A minibinder against D-aminoacyl-tRNA deacylase

Target, D-aminoacyl-tRNA deacylase: MKLIIQRVKSAKMSVNNNFKCEINRGIVAYLGITHEDDIKDINYCVDKLIHLRIFDDENGKLNLSVQDIKGELLIVSNFTIYGNTKKGRRPDYLNSAPAEKAKKIYDLFVEKLSETDVPFKTGEFQQYMEIESINDGPINLIIES

Starting binder, 69 residues: RRKVRVDADFDGDSFKLKIKMSKDKEDQELVREALEEAKEGKGAMLILFEFIQLLQENGFEVSHKIRAR

Folding the sequences together gives this model.
Amino acid sequence: MKLIIQRVKSAKMSVNNNFKCEINRGIVAYLGITHEDDIKDINYCVDKLIHLRIFDDENGKLNLSVQDIKGELLIVSNFTIYGNTKKGRRPDYLNSAPAEKAKKIYDLFVEKLSETDVPFKTGEFQQYMEIESINDGPINLIIES
Amino acid sequence: RRKVRVDADFDGDSFKLKIKMSKDKEDQELVREALEEAKEGKGAMLILFEFIQLLQENGFEVSHKIRAR
């Protein structure tokens, strides 16, 4: 399982040009799911996502988690992170899970995340998604199980 | 403030970027160089996030929009 995460000042998600949800200060996480993923990968990635110290404390040091700052998560589903492009190239999806399995693993990921204290928003499956972010960089990281 | 907007479109087998910025030649060259560096041996999603990282490291304030099917 792979998460590409960004620290944001805000983010919005729209589906087919209609507003769906937004977050204020927090993290946008783009979730990629492999055919090998199971509950162990979910638990690892959720734990890392909520505890990763990428927010500044009062001294300007990266000592606080999204949980510590009472921030929000935006979870972006069905993203082809395992796609590989080479010089104007076709993506390589050999490691990506089939859509049915990806849906199941995503639903378990969301269920596991809902057991935490961190508020979160999710998109809508199988639709055109637009995610608009005001980045709070340079914090762009990969969590890989 | 040197603002850059990056619009990314992931459409099946293709990946397209549109970059909106000032006409400043030095800034345009920095952005072009950052994109070339980000493209080295990476998948489309990783190219985008490495590009955003490099822009922020060069002092740009970045916003972005991502479209996916």

The site lay on the target's β-sheet and neighbouring loops. The binder's third strand paired with the target strand from M129 to N135, while its second helix covered target I4, Y30, F79 and I142 and reached P138 and N140. All structures and effects on binding described here were computed, not measured. Each design was made from the best design so far and compared with it; all changes were in the binder.

1. F49Q+Q53V+V62T altered both helix and strand. F49 had packed on target I4, Q6 and Y30, Q53 had touched P138 and hydrogen-bonded to N140, and V62 had made backbone hydrogen bonds with N135. With these changes, predicted binding fell sharply. No reliable pose emerged. Losing a nonpolar contact and a hydrogen-bonding amide together may have been responsible, but no single change could be blamed.

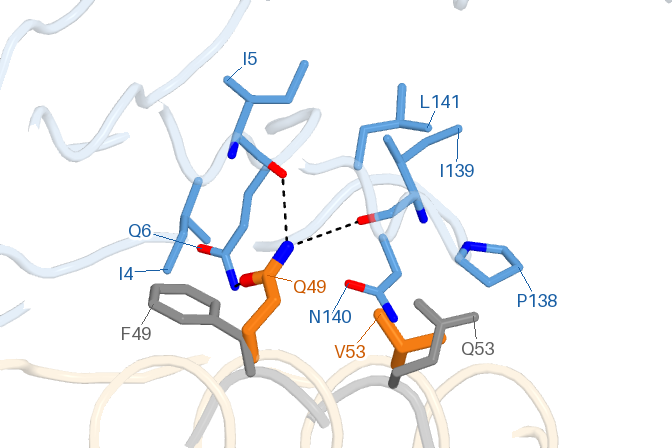
F49Q and Q53V near target I4, Q6, P138 and N140, with old side chains gray, new ones orange and target residues blue. Throughout, dashed lines are the polar contacts of just the one model drawn; the text goes by what most predictions agree on, which may be fewer bonds.

2. D13R+H64L+K65H replaced D13, which had rested against target R90; H64, which had hydrogen-bonded to Q6, N135 and the S133 backbone; and K65, which had packed on E130. The binder was expected to grip far more loosely. Its placement was uncertain. Leucine could not supply histidine's side-chain hydrogen bonds, and both other changes made the charge pairing look less favorable.

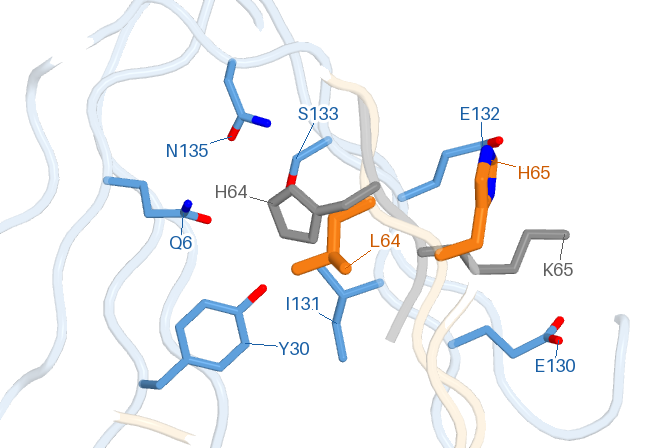
H64L and K65H, laid onto the earlier pose, near target Q6, E130, S133 and N135.

3. V62H changed a strand residue that had bonded to target N135 through its backbone. The variant was predicted to be much less able to bind, and it had no dependable pose. Backbone bonds alone did not explain this, since histidine could also form them. Valine's small, β-branched side chain may have helped hold the strand in shape.

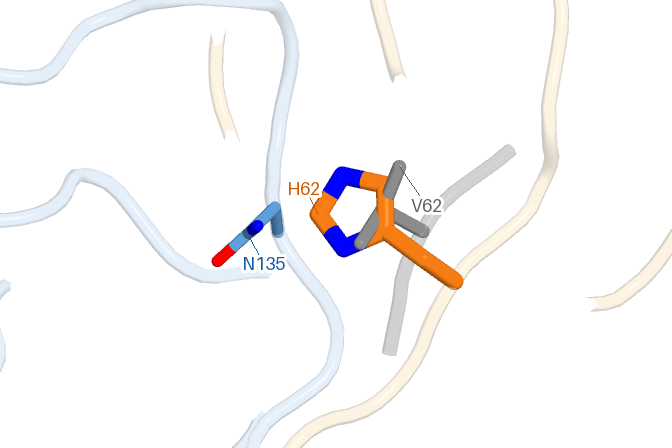
V62H beside target N135.

4. V62Y put a larger ring at the same position opposite target N135. The variant probably bound far less strongly, according to the prediction. It too could not be placed with confidence. Two unfavorable rings suggested that this position tolerated bulk poorly.

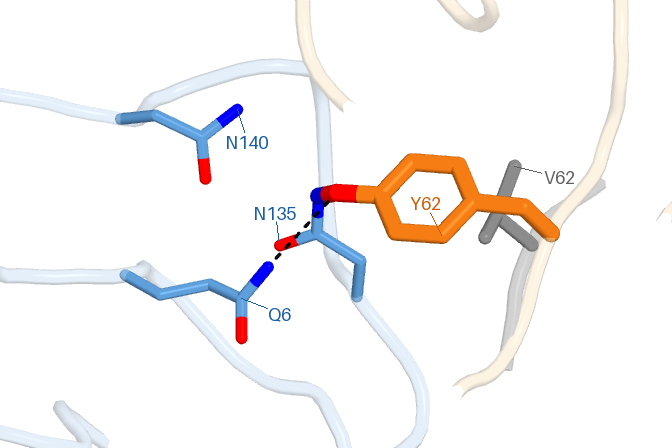
V62Y with target Q6, N135 and N140.

5. G43Q+M45F+Q56K involved G43, which had grazed target G83 and N84; M45, which had packed on I4, Y30, F79 and I81; and Q56, which had lain on G137 and P138 and hydrogen-bonded to N140. Predicted binding dropped steeply, and no convincing complex formed. Lysine may have been a poor substitute for an amide that could both donate and accept hydrogen bonds, although it was not tested alone.

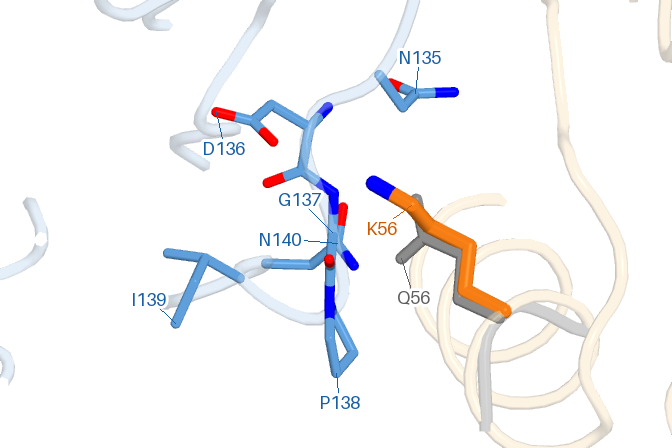
Q56K, laid onto the earlier pose, near target G137, P138 and N140.

6. K65E reversed the charge of a strand residue that had packed on target E130. The modelled grip became much looser, and the pose was unresolved. Side chains along a strand alternate sides, so target E130 and E132 shared one face. A glutamate beside this acidic pair was probably repelled.

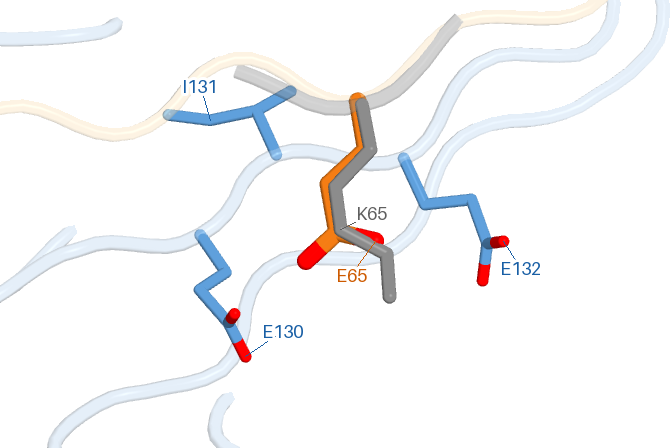
K65E, laid onto the earlier pose, opposite target E130, I131 and E132.

7. L46V+F49W+Q53D changed three helix residues. L46 had packed on target I4 and I142, F49 on I4, Q6 and Y30, and Q53 had touched P138 and bonded to N140. The computed ability to bind was greatly reduced, with no trustworthy pose. Valine may have been too short, tryptophan too large, or aspartate unable to reach N140; these possibilities could not be separated.

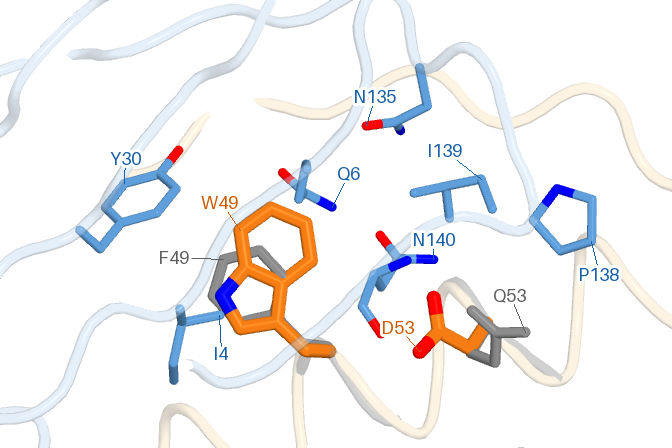
F49W and Q53D, laid onto the earlier pose, near target I4, Q6, Y30 and N140.

8. K42A+F49N+I66F replaced K42, which had only brushed target N84 and T85; F49, on I4, Q6 and Y30; and I66, which had packed on Y30 and F79 and paired with the I131 backbone. The variant was predicted to bind less strongly. Its position remained in doubt. A small polar group at 49 and a rigid ring at 66 may each have disturbed the packing around target Y30.

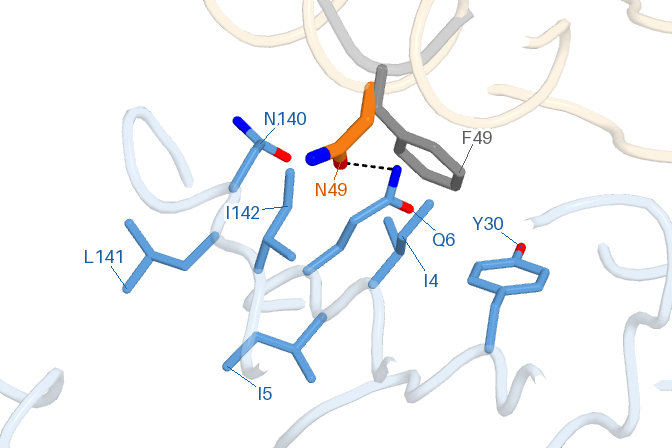
F49N near target I4, Q6, Y30 and I142.

9. R5H+S63Q+I66M changed R5, which had formed a salt bridge with target E132; S63, which had skirted S133 and N135; and I66, on Y30 and F79. Modelled binding declined sharply. Without a reliable pose the cause stayed unclear, though flexible methionine may have supported the strand less well than isoleucine.

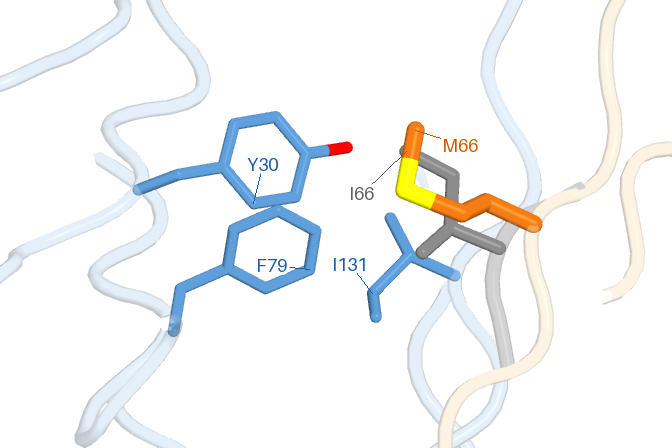
I66M with target Y30, F79 and I131.

10. Q53L replaced the glutamine that had packed on target P138 and hydrogen-bonded to N140. The expected grip was looser, and no settled pose was found. Leucine offered similar bulk but no polar group, so this single change suggested that the amide mattered.

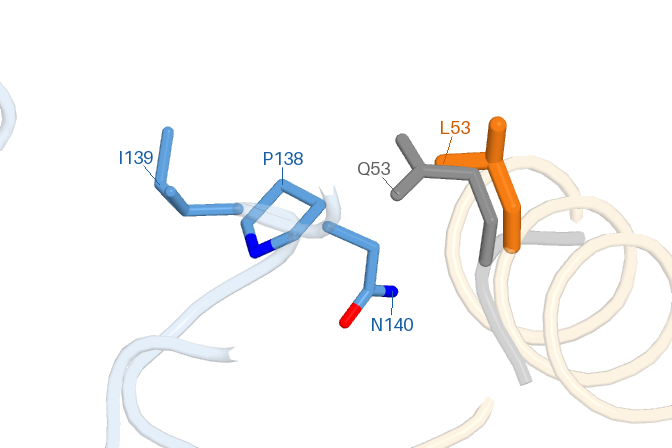
Q53L beside target P138, I139 and N140.

11. K42Q+F49I+Q56Y altered K42, at the fringe near target N84 and T85; F49, on I4, Q6 and Y30; and Q56, which had touched G137 and P138 and bonded to N140. The binder was predicted to be far less able to bind, and its placement was unreliable. Tyrosine may have fitted poorly against the target loop, but the three effects were not separable.

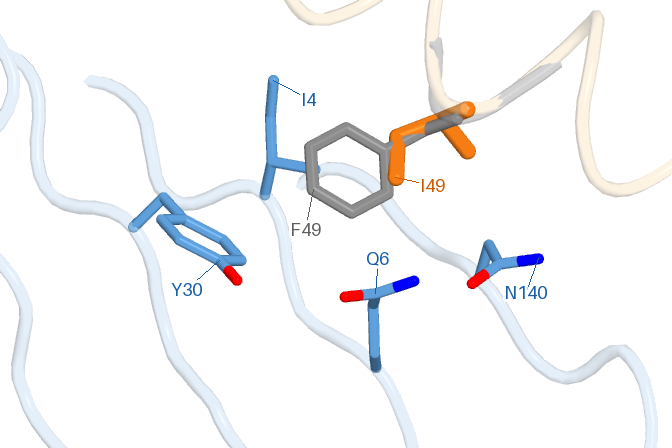
F49I near target I4, Q6, Y30 and N140.

12. I47A+I66L+R67M changed I47, which had scarcely met target T85; I66, on Y30 and F79; and R67, which had packed on E130 and formed a salt bridge with it. The variant probably bound about as strongly, by prediction, and was not kept. A47 made no lasting contact. L66 retained Y30 and the I131 backbone pairing but lost F79, while M67 lay on Y128 and E130. Elsewhere, binder E61 gained a salt bridge to target K9, and binder M45 left target I4 and Y30. Gains and losses apparently balanced.

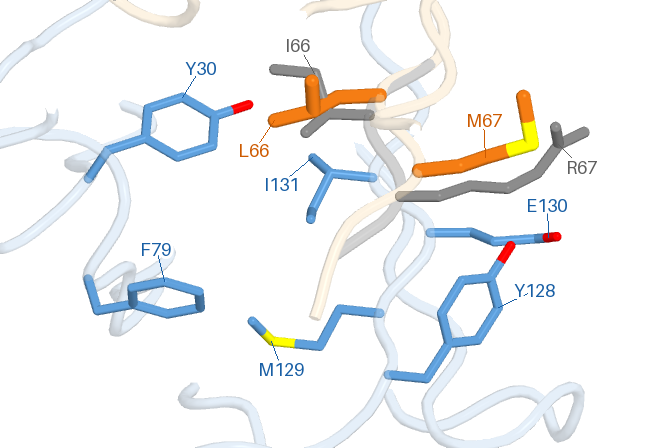
I66L and R67M with target Y30, F79, Y128, E130 and I131.

13. H64Q replaced the histidine that had hydrogen-bonded to target Q6 and N135, and had packed on S133 and paired with its backbone. Predicted binding rose greatly, and this became the best design so far. Q64 kept those bonds, added one to Y30 and packed on N135. Binder Q53 gained a bond to the target P138 backbone, while binder V62 lost one of its bonds to N135. A flexible amide probably met this cluster of polar groups more easily than a rigid ring.

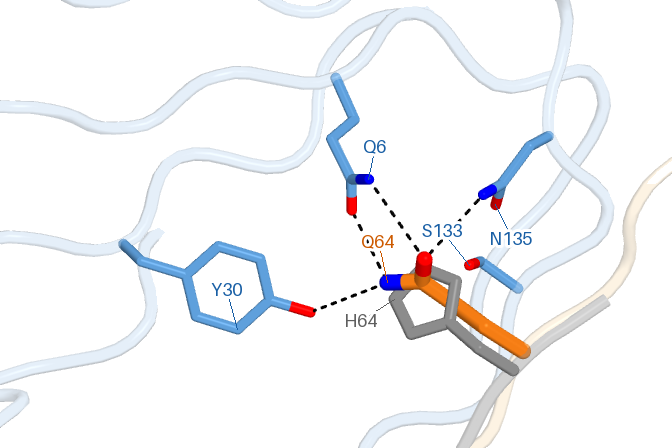
H64Q among target Q6, Y30, S133 and N135.

14. D13S+Q64N+A68F changed D13, now only just touching target N84; Q64, bonded to Q6, Y30 and N135; and A68, which had packed on F79 and paired with the M129 backbone. The modelled grip loosened, and the changes were dropped. S13 had no stable contact. N64 bonded to Q6, S133 and N135 but lost Y30 and the packing on N135. F68 reached Y30, V76, N78 and I131, while binder I66 left target F79. Either the shorter amide or the large ring may have fitted less well.

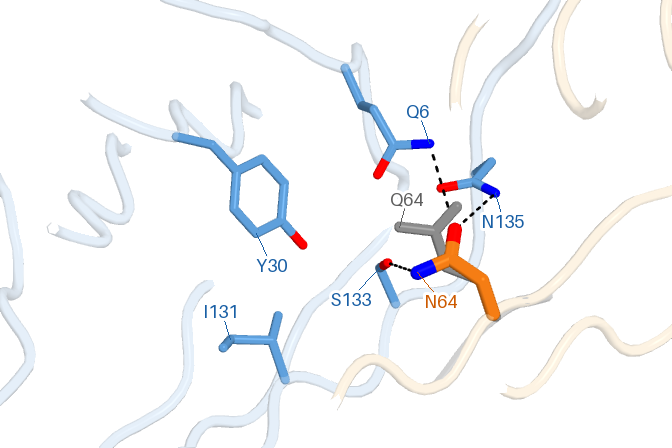
Q64N with target Q6, Y30, S133 and N135.

15. G43N+M45F+A68L replaced G43, in slight contact with target N84 and T85; M45, on I4, Y30 and F79; and A68, on F79. The variant was predicted to be better able to bind, and all three changes were carried forward with Q64. N43 hydrogen-bonded to the target backbone at I81 and G83. F45 packed on I4 and Y30, and L68 on Y30, N78 and I131, still paired with M129. Binder K65 gained a salt bridge to target E130, while binder Q64 lost its Y30 bond and I66 its F79 contact. New loop bonds and fuller packing plausibly outweighed these losses. M45F was evidently tolerated here, although it had been part of design 5.

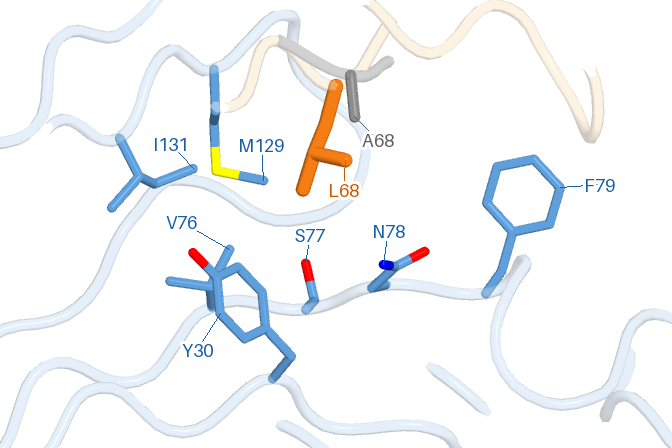
A68L near target Y30, N78, F79, M129 and I131.

16. R1S+R5F+F49I changed R1, which had sat near the like charge of target K9; R5, salt-bridged to E132; and F49, now packed on I4, N140, L141 and I142. The variant was expected to bind more strongly and was kept. S1 made no persistent contact, F5 only grazed E132, and I49 packed on I4 and Q6. Relief of repulsion may have helped, or isoleucine may have fitted well beside the enlarged residue 45. Its presence in design 11 showed how little a combined result revealed about one change.

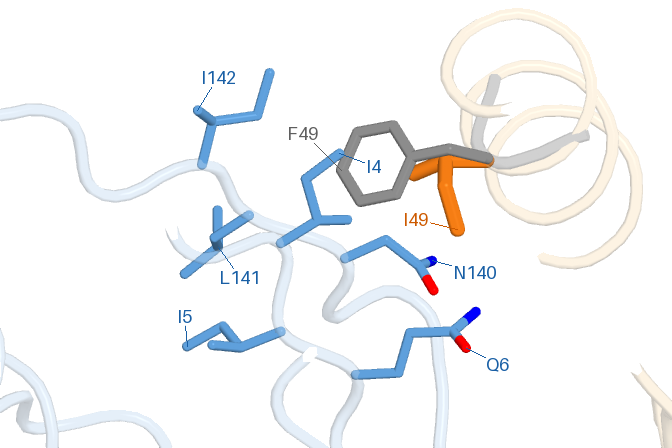
F49I with target I4, Q6, N140 and I142.

Design 16 was the best overall, carrying R1S+R5F+G43N+M45F+F49I+H64Q+A68L. Its interface was modelled with confidence, and its predicted binding far exceeded that of the start.

Final binder: SRKVFVDADFDGDSFKLKIKMSKDKEDQELVREALEEAKEGKNAFLILIEFIQLLQENGFEVSQKIRLR

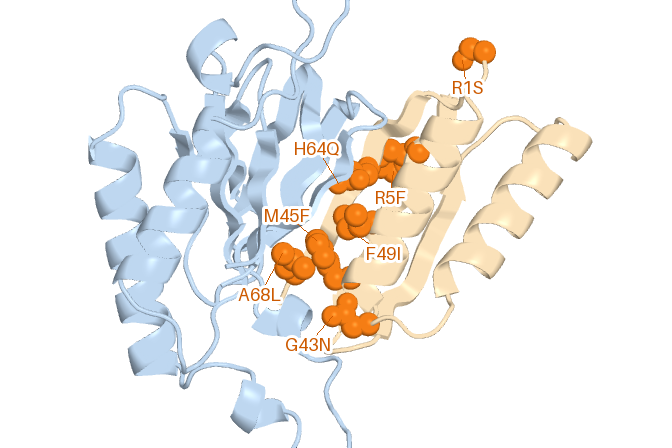
The final complex, with the target pale blue, the binder pale orange and side chains differing from the start as orange spheres.

The predictions favored a binder strand paired through positions 62, 64, 66 and 68 with target N135, S133, I131 and M129. Glutamine at 64, bonding to target Q6 and N135, was the only gain traced to a single change. Nonpolar side chains at binder 45, 46, 49, 66 and 68 covered the patch formed by target I4, Y30, I131 and I142. Glutamines at binder 53 and 56 suited target P138 and N140, and asparagine at 43 reached the target I81 backbone, although support for 43 and 56 came only from combined changes.

Binder K65 and R67 complemented the acidic face of target E130 and E132, but the final design did without the salt bridge from position 5 and without packing on target F79. The clearest things to avoid, as predicted from single changes, were a ring in place of binder V62, a negative charge at 65 and loss of the amide at 53.